# Shaping a minibinder against MutS

The target is the DNA mismatch repair protein MutS from Opitutae, or possibly one domain of it.

Target sequence: MSDNPDDPIEFEINGELDLHTFRPQEVGELVPDYIGLCLEKEITRVRIIHGKGIGTLRETVHAILKKDGRVKDFYLADQTEGGWGATIAFLQKQ

Starting binder: SYEEEIEALDEIMRMYARLFAETNELLKSGAISPLTAQHDFLMHYRAYDRARKERDAVREALKAAQ

Predicted starting complex, target first:
Amino acid sequence: MSDNPDDPIEFEINGELDLHTFRPQEVGELVPDYIGLCLEKEITRVRIIHGKGIGTLRETVHAILKKDGRVKDFYLADQTEGGWGATIAFLQKQ
Amino acid sequence: SYEEEIEALDEIMRMYARLFAETNELLKSGAISPLTAQHDFLMHYRAYDRARKERDAVREALKAAQ
Repeated sequence: MSDNPDDPIEFEINGELDLHTFRPQEVGELVPDYIGLCLEKEITRVRIIHGKGIGTLRETVHAILKKDGRVKDFYLADQTEGGWGATIAFLQKQ
Repeated sequence: SYEEEIEALDEIMRMYARLFAETNELLKSGAISPLTAQHDFLMHYRAYDRARKERDAVREALKAAQ
């Protein structure tokens, strides 16, 4: 293990974010942070898994995406993309 | 002092890098699931990245003061 704080952490970001293990109150900061990380890696298509349920988390995610100027467009995934339990977002650099 | 702040932030970065590596070892051994590992990787990386950005800002302030 390196003692050099500048040595890179090997963290592979693939554009998929599963919210199932996060508490709902964490989502407001997590989703914008993840968008930033994706853009740093030149990833512009993100799949956010929020579940189907009664839709509270879905609506929270959509509100976050609507407010973020780095989000070009988003839509609920169809059956081939994870169904209504996920949202696909397209990003743009500013 | 700026130097003391930089050292404190470097220590925080080392701590979260260690936690990230430990999460990877737990995943490889099967002690945690891939989904739990994703959660922990993101939490540790975000904390590391925040500390790094703060430290870099302090470094720039020190450079400007010299």

Every structure and every effect on binding described here is computed rather than measured.

## Helix 2 and its flanking contacts

The first mutant is D10->T/H39->K. On binder helix 1, D10 rests against target P5, and on helix 2, H39 lies against target T21 and F22. The mutant is predicted to bind worse than the start. It yields no reliable pose, so its contacts are unknown, but a flexible, charged lysine may be a poor substitute for a flat ring beside target F22.

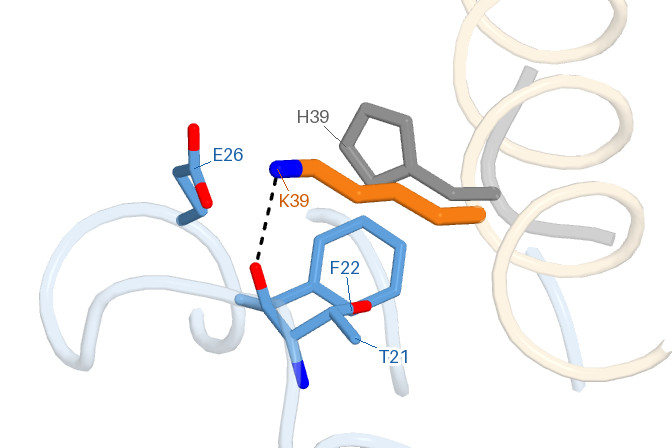
H39->K beside target T21, F22 and E26, with the old side chain gray, the new one orange and target residues blue. Only one of the repeated predictions is pictured each time, with dashes for its possible hydrogen bonds; the text follows the consensus of the predictions, so the two can differ.

L35->Y/H39->A changes the same histidine along with a leucine that touches target D18, H20 and T21. The pair is expected to reduce affinity sharply, and the binder cannot be placed with confidence. Alanine probably leaves a gap, while tyrosine may crowd the leucine's site. Either could account for the loss.

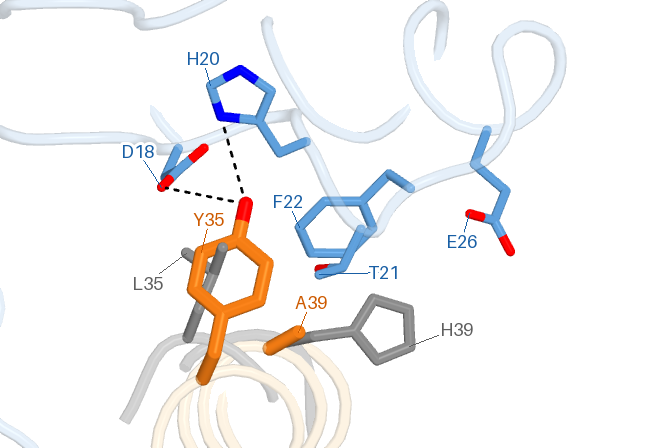
L35->Y/H39->A near target D18, H20, T21 and F22.

In L42->T/R50->E, the original leucine sits among target F11, F22 and Y34, and the arginine forms a salt bridge with target D33. Predicted binding is far worse, with no dependable pose. Both swaps are plausible causes: threonine offers the aromatic rings less nonpolar surface, and glutamate brings a negative charge toward an acidic helix.

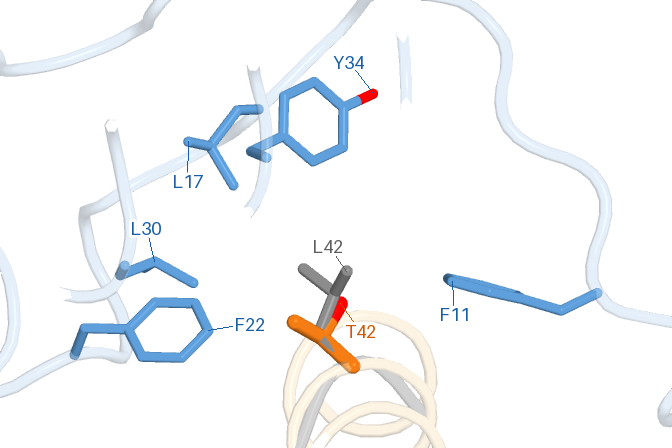
L42->T laid onto the earlier design's pose, among target F11, L17, F22, L30 and Y34.

A17->Y/K53->G replaces a helix 1 alanine touching target I9 and a helix 2 lysine paired with target E40. This mutant is predicted to bind worse, and its placement is uncertain. Glycine cannot form the salt bridge and tends to loosen helices, although the bulk of tyrosine may also contribute.

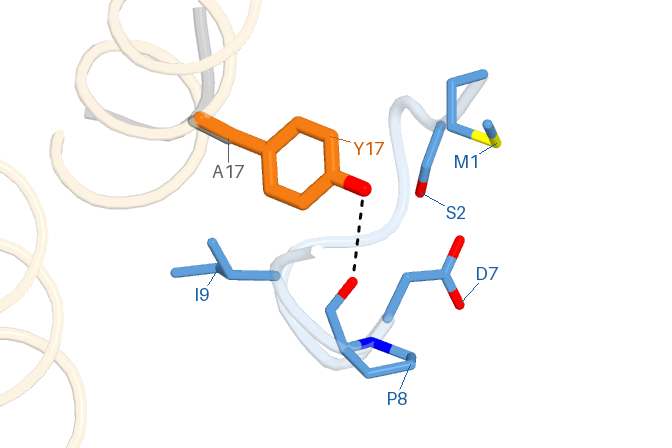
A17->Y near target D7, P8 and I9.

## The target's N-terminal loop and acidic helix

The start remains the best design so far. D10->E/Y45->F lengthens the acid beside target P5 and removes the hydroxyl from a helix 2 ring that touches target I9, F11 and L37. Expected affinity is about the same. Both new residues keep those contacts, although binder E10 approaches the like charge of target D6. In this setting the ring seems sufficient at position 45.

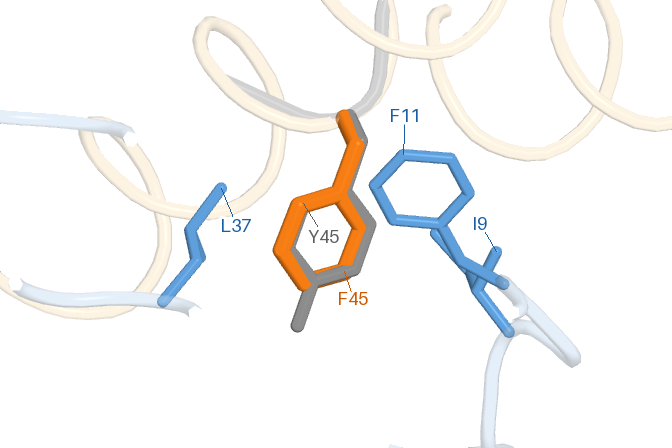
Y45->F with target I9, F11 and L37.

R14->I/F41->Y alters a helix 1 arginine, which lies against target D3 and P5 and pairs with the charge of D3, and a helix 2 ring that meets target F11. Predicted binding is essentially unchanged. Isoleucine keeps the packing without the salt bridge, and tyrosine still meets target F11, suggesting that this charge pair is dispensable.

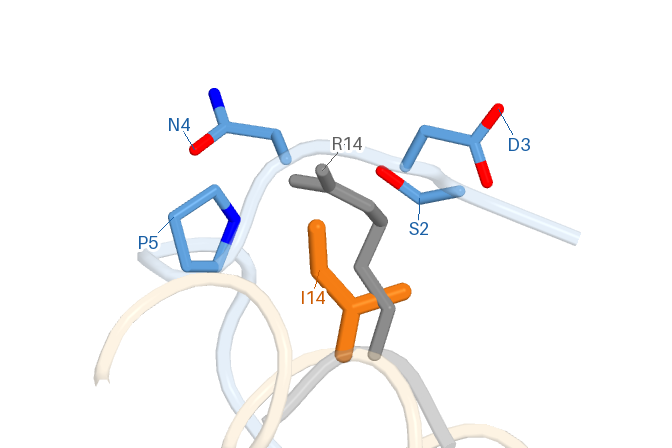
R14->I beside target D3, N4 and P5.

Next comes Y48->I/R55->Y, on helix 2. Binder Y48 touches target I9 and hydrogen bonds to the backbone of target P5, while binder R55 pairs with target D6. The mutant is predicted to bind about as well as the start. Neither new residue holds a steady contact, and the binder shifts, giving up helix 1 packing at target D3 and P5 while its Y45 reaches target I13. The contacts do not readily explain why these losses are tolerated.

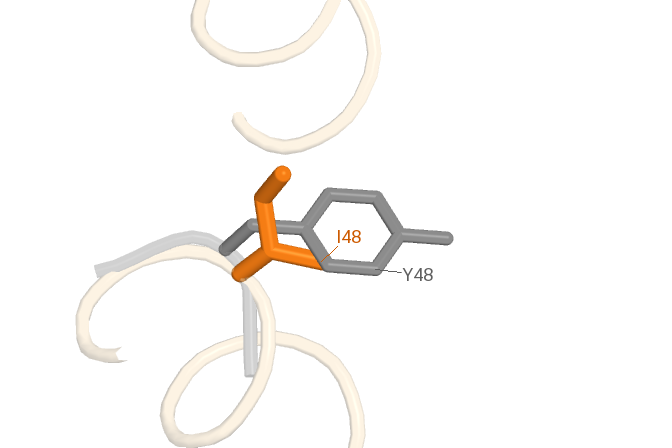
Y48->I, with the old binder laid onto the new pose.

L42->G/R46->K removes the leucine from among the target's aromatic rings and shortens an arginine that lies across target L30 and forms a salt bridge with target D33. The swaps are expected to reduce affinity greatly, and no trustworthy pose emerges. As with threonine, lost packing at position 42 is a likely cause. Lysine keeps the charge at 46 but may not reproduce arginine's reach and hydrogen bonding.

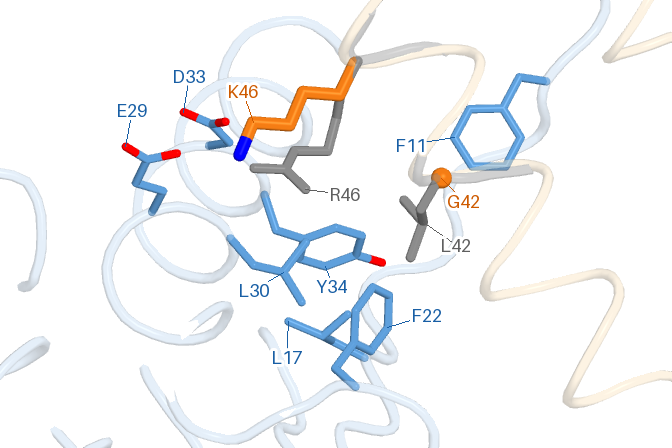
L42->G/R46->K laid onto the earlier design's pose, near target F11, F22, L30, D33 and Y34.

R14->Y/K53->P changes the arginine at target D3 and P5 and the lysine paired with target E40. Binding is predicted to be worse, with the pose unresolved. Since position 14 tolerates isoleucine, suspicion falls on proline, which lacks the backbone NH that a helix needs, but the two effects are not separated.

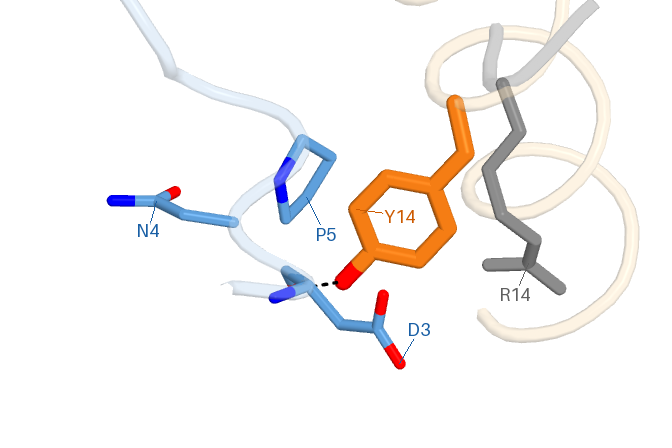
R14->Y beside target D3, N4 and P5.

## The patch around target F11

F20->I/N24->S makes two helix 1 side chains smaller. The phenylalanine lies against target I9, E10 and F11, whereas the asparagine has no lasting contact. The pair is expected to enhance affinity greatly, and it is carried forward in the new best design so far.

Isoleucine packs against target I9 and F11, and serine just grazes F11. Elsewhere, binder R14 and Q38 gain hydrogen bonds to the backbones of target D3 and D18, respectively, and binder Y45 gains one to target E40. Some contacts lapse, including the salt bridge from binder R50 to target D33. The smaller residues may let both helices settle more favorably, though neither swap can be credited alone.

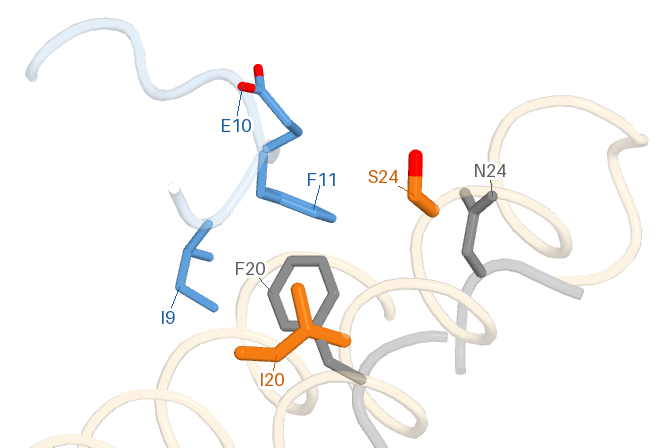
F20->I/N24->S with target I9, E10 and F11.

On this new background, L27->Y/F41->S changes a helix 1 leucine with no steady target partner and the ring that now touches target F11, I13 and L37. The mutant is predicted to bind worse. Tyrosine finds no partner either, and serine retains only target F11. A small polar residue probably covers too little of this hydrophobic patch.

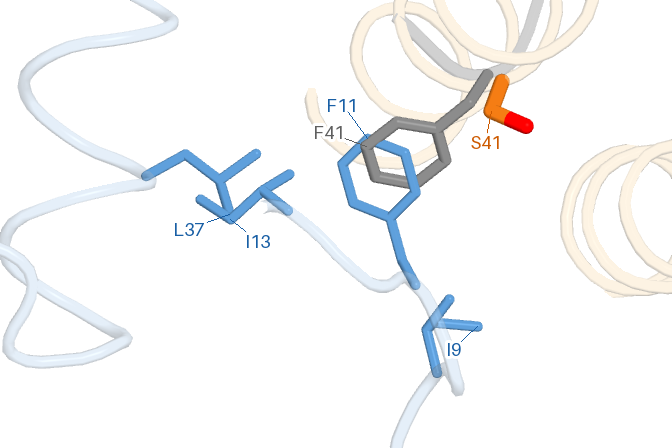
F41->S among target I9, F11, I13 and L37.

F41->Y/R46->N adds a hydroxyl to that ring and replaces the arginine, which now pairs with both target E29 and D33 while lying over L30. Expected affinity falls steeply, and no reliable pose is found. Tyrosine at 41 is tolerated in an earlier mutant, so the likelier cause is asparagine, too short and uncharged to do the arginine's work.

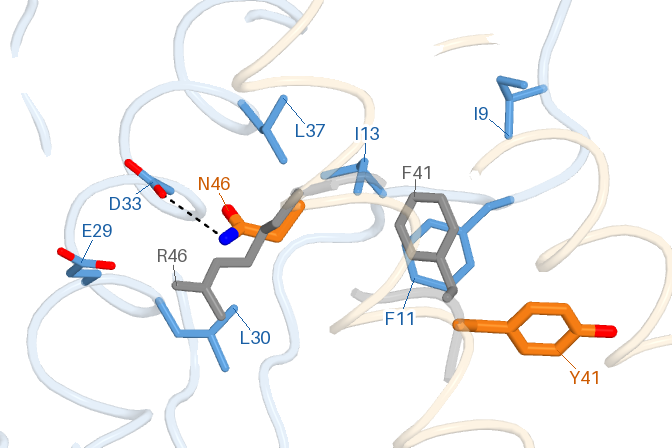
F41->Y/R46->N with target F11, I13, E29, L30, D33 and L37.

## Along helix 2

In L35->V/M43->F, the leucine contacts target D18 and T21, and the methionine leans on target F22. These swaps are expected to reduce affinity. Valine only brushes target D18, H20 and T21, and phenylalanine makes no stable contact. Valine's shorter reach may matter, as may an awkward fit for the rigid ring.

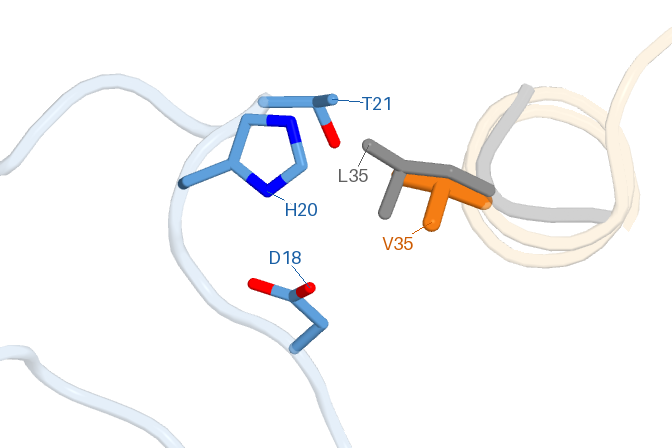
L35->V near target D18, H20 and T21.

D10->E/Y45->F now returns in a different setting. Binder D10 still touches target P5, but Y45 hydrogen bonds to target E40 besides touching I9 and L37. This time the mutant is predicted to bind worse. Glutamate again sits near target D6, and phenylalanine packs against target I9, F11 and L37 but cannot make the hydrogen bond. That loss may explain why a formerly neutral pair now carries a cost.

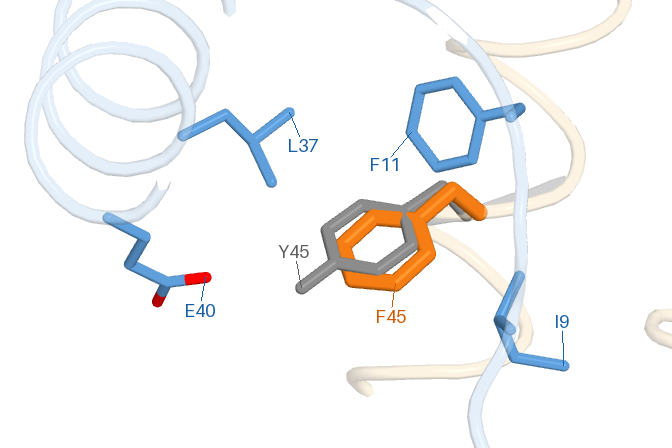
Y45->F with target I9, F11, L37 and E40.

M13->L/H39->K exchanges a helix 1 methionine on target P5 and the histidine on target T21 and F22. A large drop in affinity is predicted. Leucine keeps its contact, while lysine holds target F22, loses T21 and forms a salt bridge with E26. Binder Q38 also loses its bond to target D18. Every mutant lacking H39 fares worse, which suggests that the histidine's fit is worth more than an added charge pair.

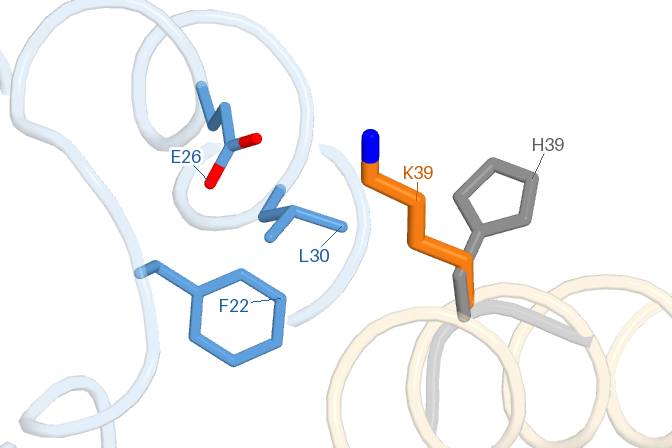
H39->K near target F22, E26 and L30, with the old binder laid onto the new pose.

Q38->M/R59->Q replaces a glutamine that hydrogen bonds to the backbones of target E16 and D18, and an arginine in marginal contact with target D6. Predicted binding is worse. Methionine settles against target F11, L17 and L30, the new glutamine has no steady partner, and the pose shifts, drawing binder L35 off target D18 and T21. The backbone bonds probably hold the helix in register in a way that nonpolar packing cannot.

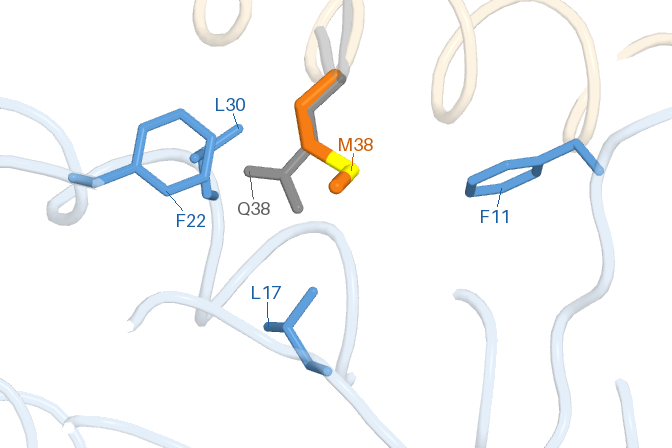
Q38->M among target F11, L17, F22 and L30, with the old binder laid onto the new pose.

## Around target P5 and D6

A17->R/M43->T changes an alanine that now scarcely reaches target I9 and the methionine on target F22. The mutant is predicted to bind better and becomes the best design so far, with both swaps carried forward. Arginine lies along target P5 and D7 and hydrogen bonds to the backbone of P8. Threonine only skims target F22, while binder H39 gains a hydrogen bond to target T21. The arginine's hold on the loop is a plausible source of the gain, but threonine may contribute.

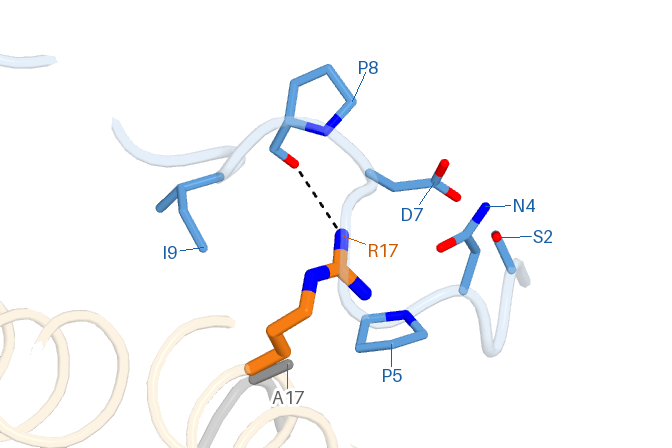
A17->R alongside target P5, D7, P8 and I9.

M13->I/R55->K makes conservative swaps at the methionine on target P5 and the arginine paired with target D6. Together they are expected to reduce affinity. Both contacts survive, but binder R14 loses its salt bridge to target D3, and binder R17 lets go of target P5 and P8. The cost seems to be indirect, arising from a disturbed fit along the loop.

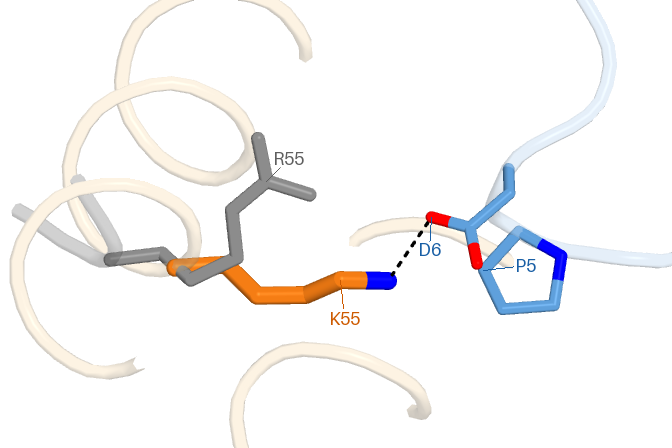
R55->K beside target P5 and D6.

R46->M/R55->I puts nonpolar residues in place of two arginines, the first paired with target E29 and D33 and the second with target D6. The mutant is predicted to bind far worse and has no credible pose. An earlier mutant gives up R55 without penalty, whereas all those lacking R46 suffer heavily, so position 46 is the stronger suspect.

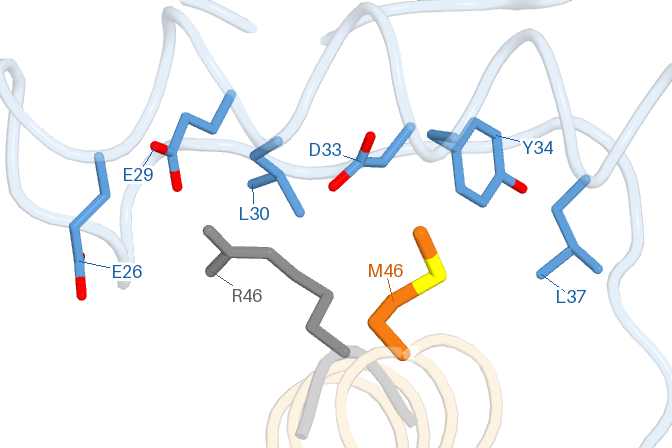
R46->M near target E29, L30, D33 and Y34.

## The whole interface

The best design overall carries A17->R/F20->I/N24->S/M43->T. It is predicted to bind far better than the start, and its interface is modelled with confidence.

Final binder: SYEEEIEALDEIMRMYRRLIAETSELLKSGAISPLTAQHDFLTHYRAYDRARKERDAVREALKAAQ

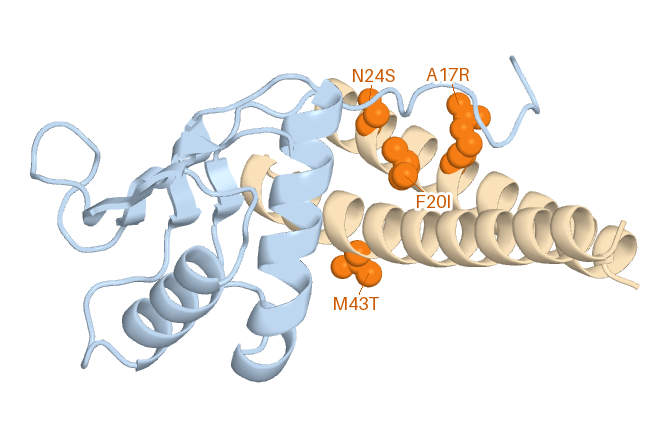
The final complex, with the target pale blue, the binder pale orange and side chains that differ from the start as orange spheres.

Because the swaps come in pairs, preferences at single positions are inferences. On binder helix 2, the predictions favor a hydrophobic core: leucine at 42 against target F22, L30 and Y34, and aromatic rings at 41 and 45 over the patch formed by target I9, F11, I13 and L37. Tyrosine is the safer ring at 45, although its bond to target E40 does not persist in the final model. Around this core, they favor arginine at 46 for target E29 and D33, histidine at 39 for target T21 and F22, glutamine at 38 for the target backbone, and leucine's reach at 35.

On helix 1, the predictions favor compact isoleucine and serine at 20 and 24 beside target F11. They also favor arginine at 17 along the target's N-terminal loop, accompanied by threonine at 43 on helix 2. They argue against small or polar replacements at 41 and 42, glycine or proline within helix 2, added negative charge facing the acidic helix, and trading a well-placed hydrogen bond for extra nonpolar contact.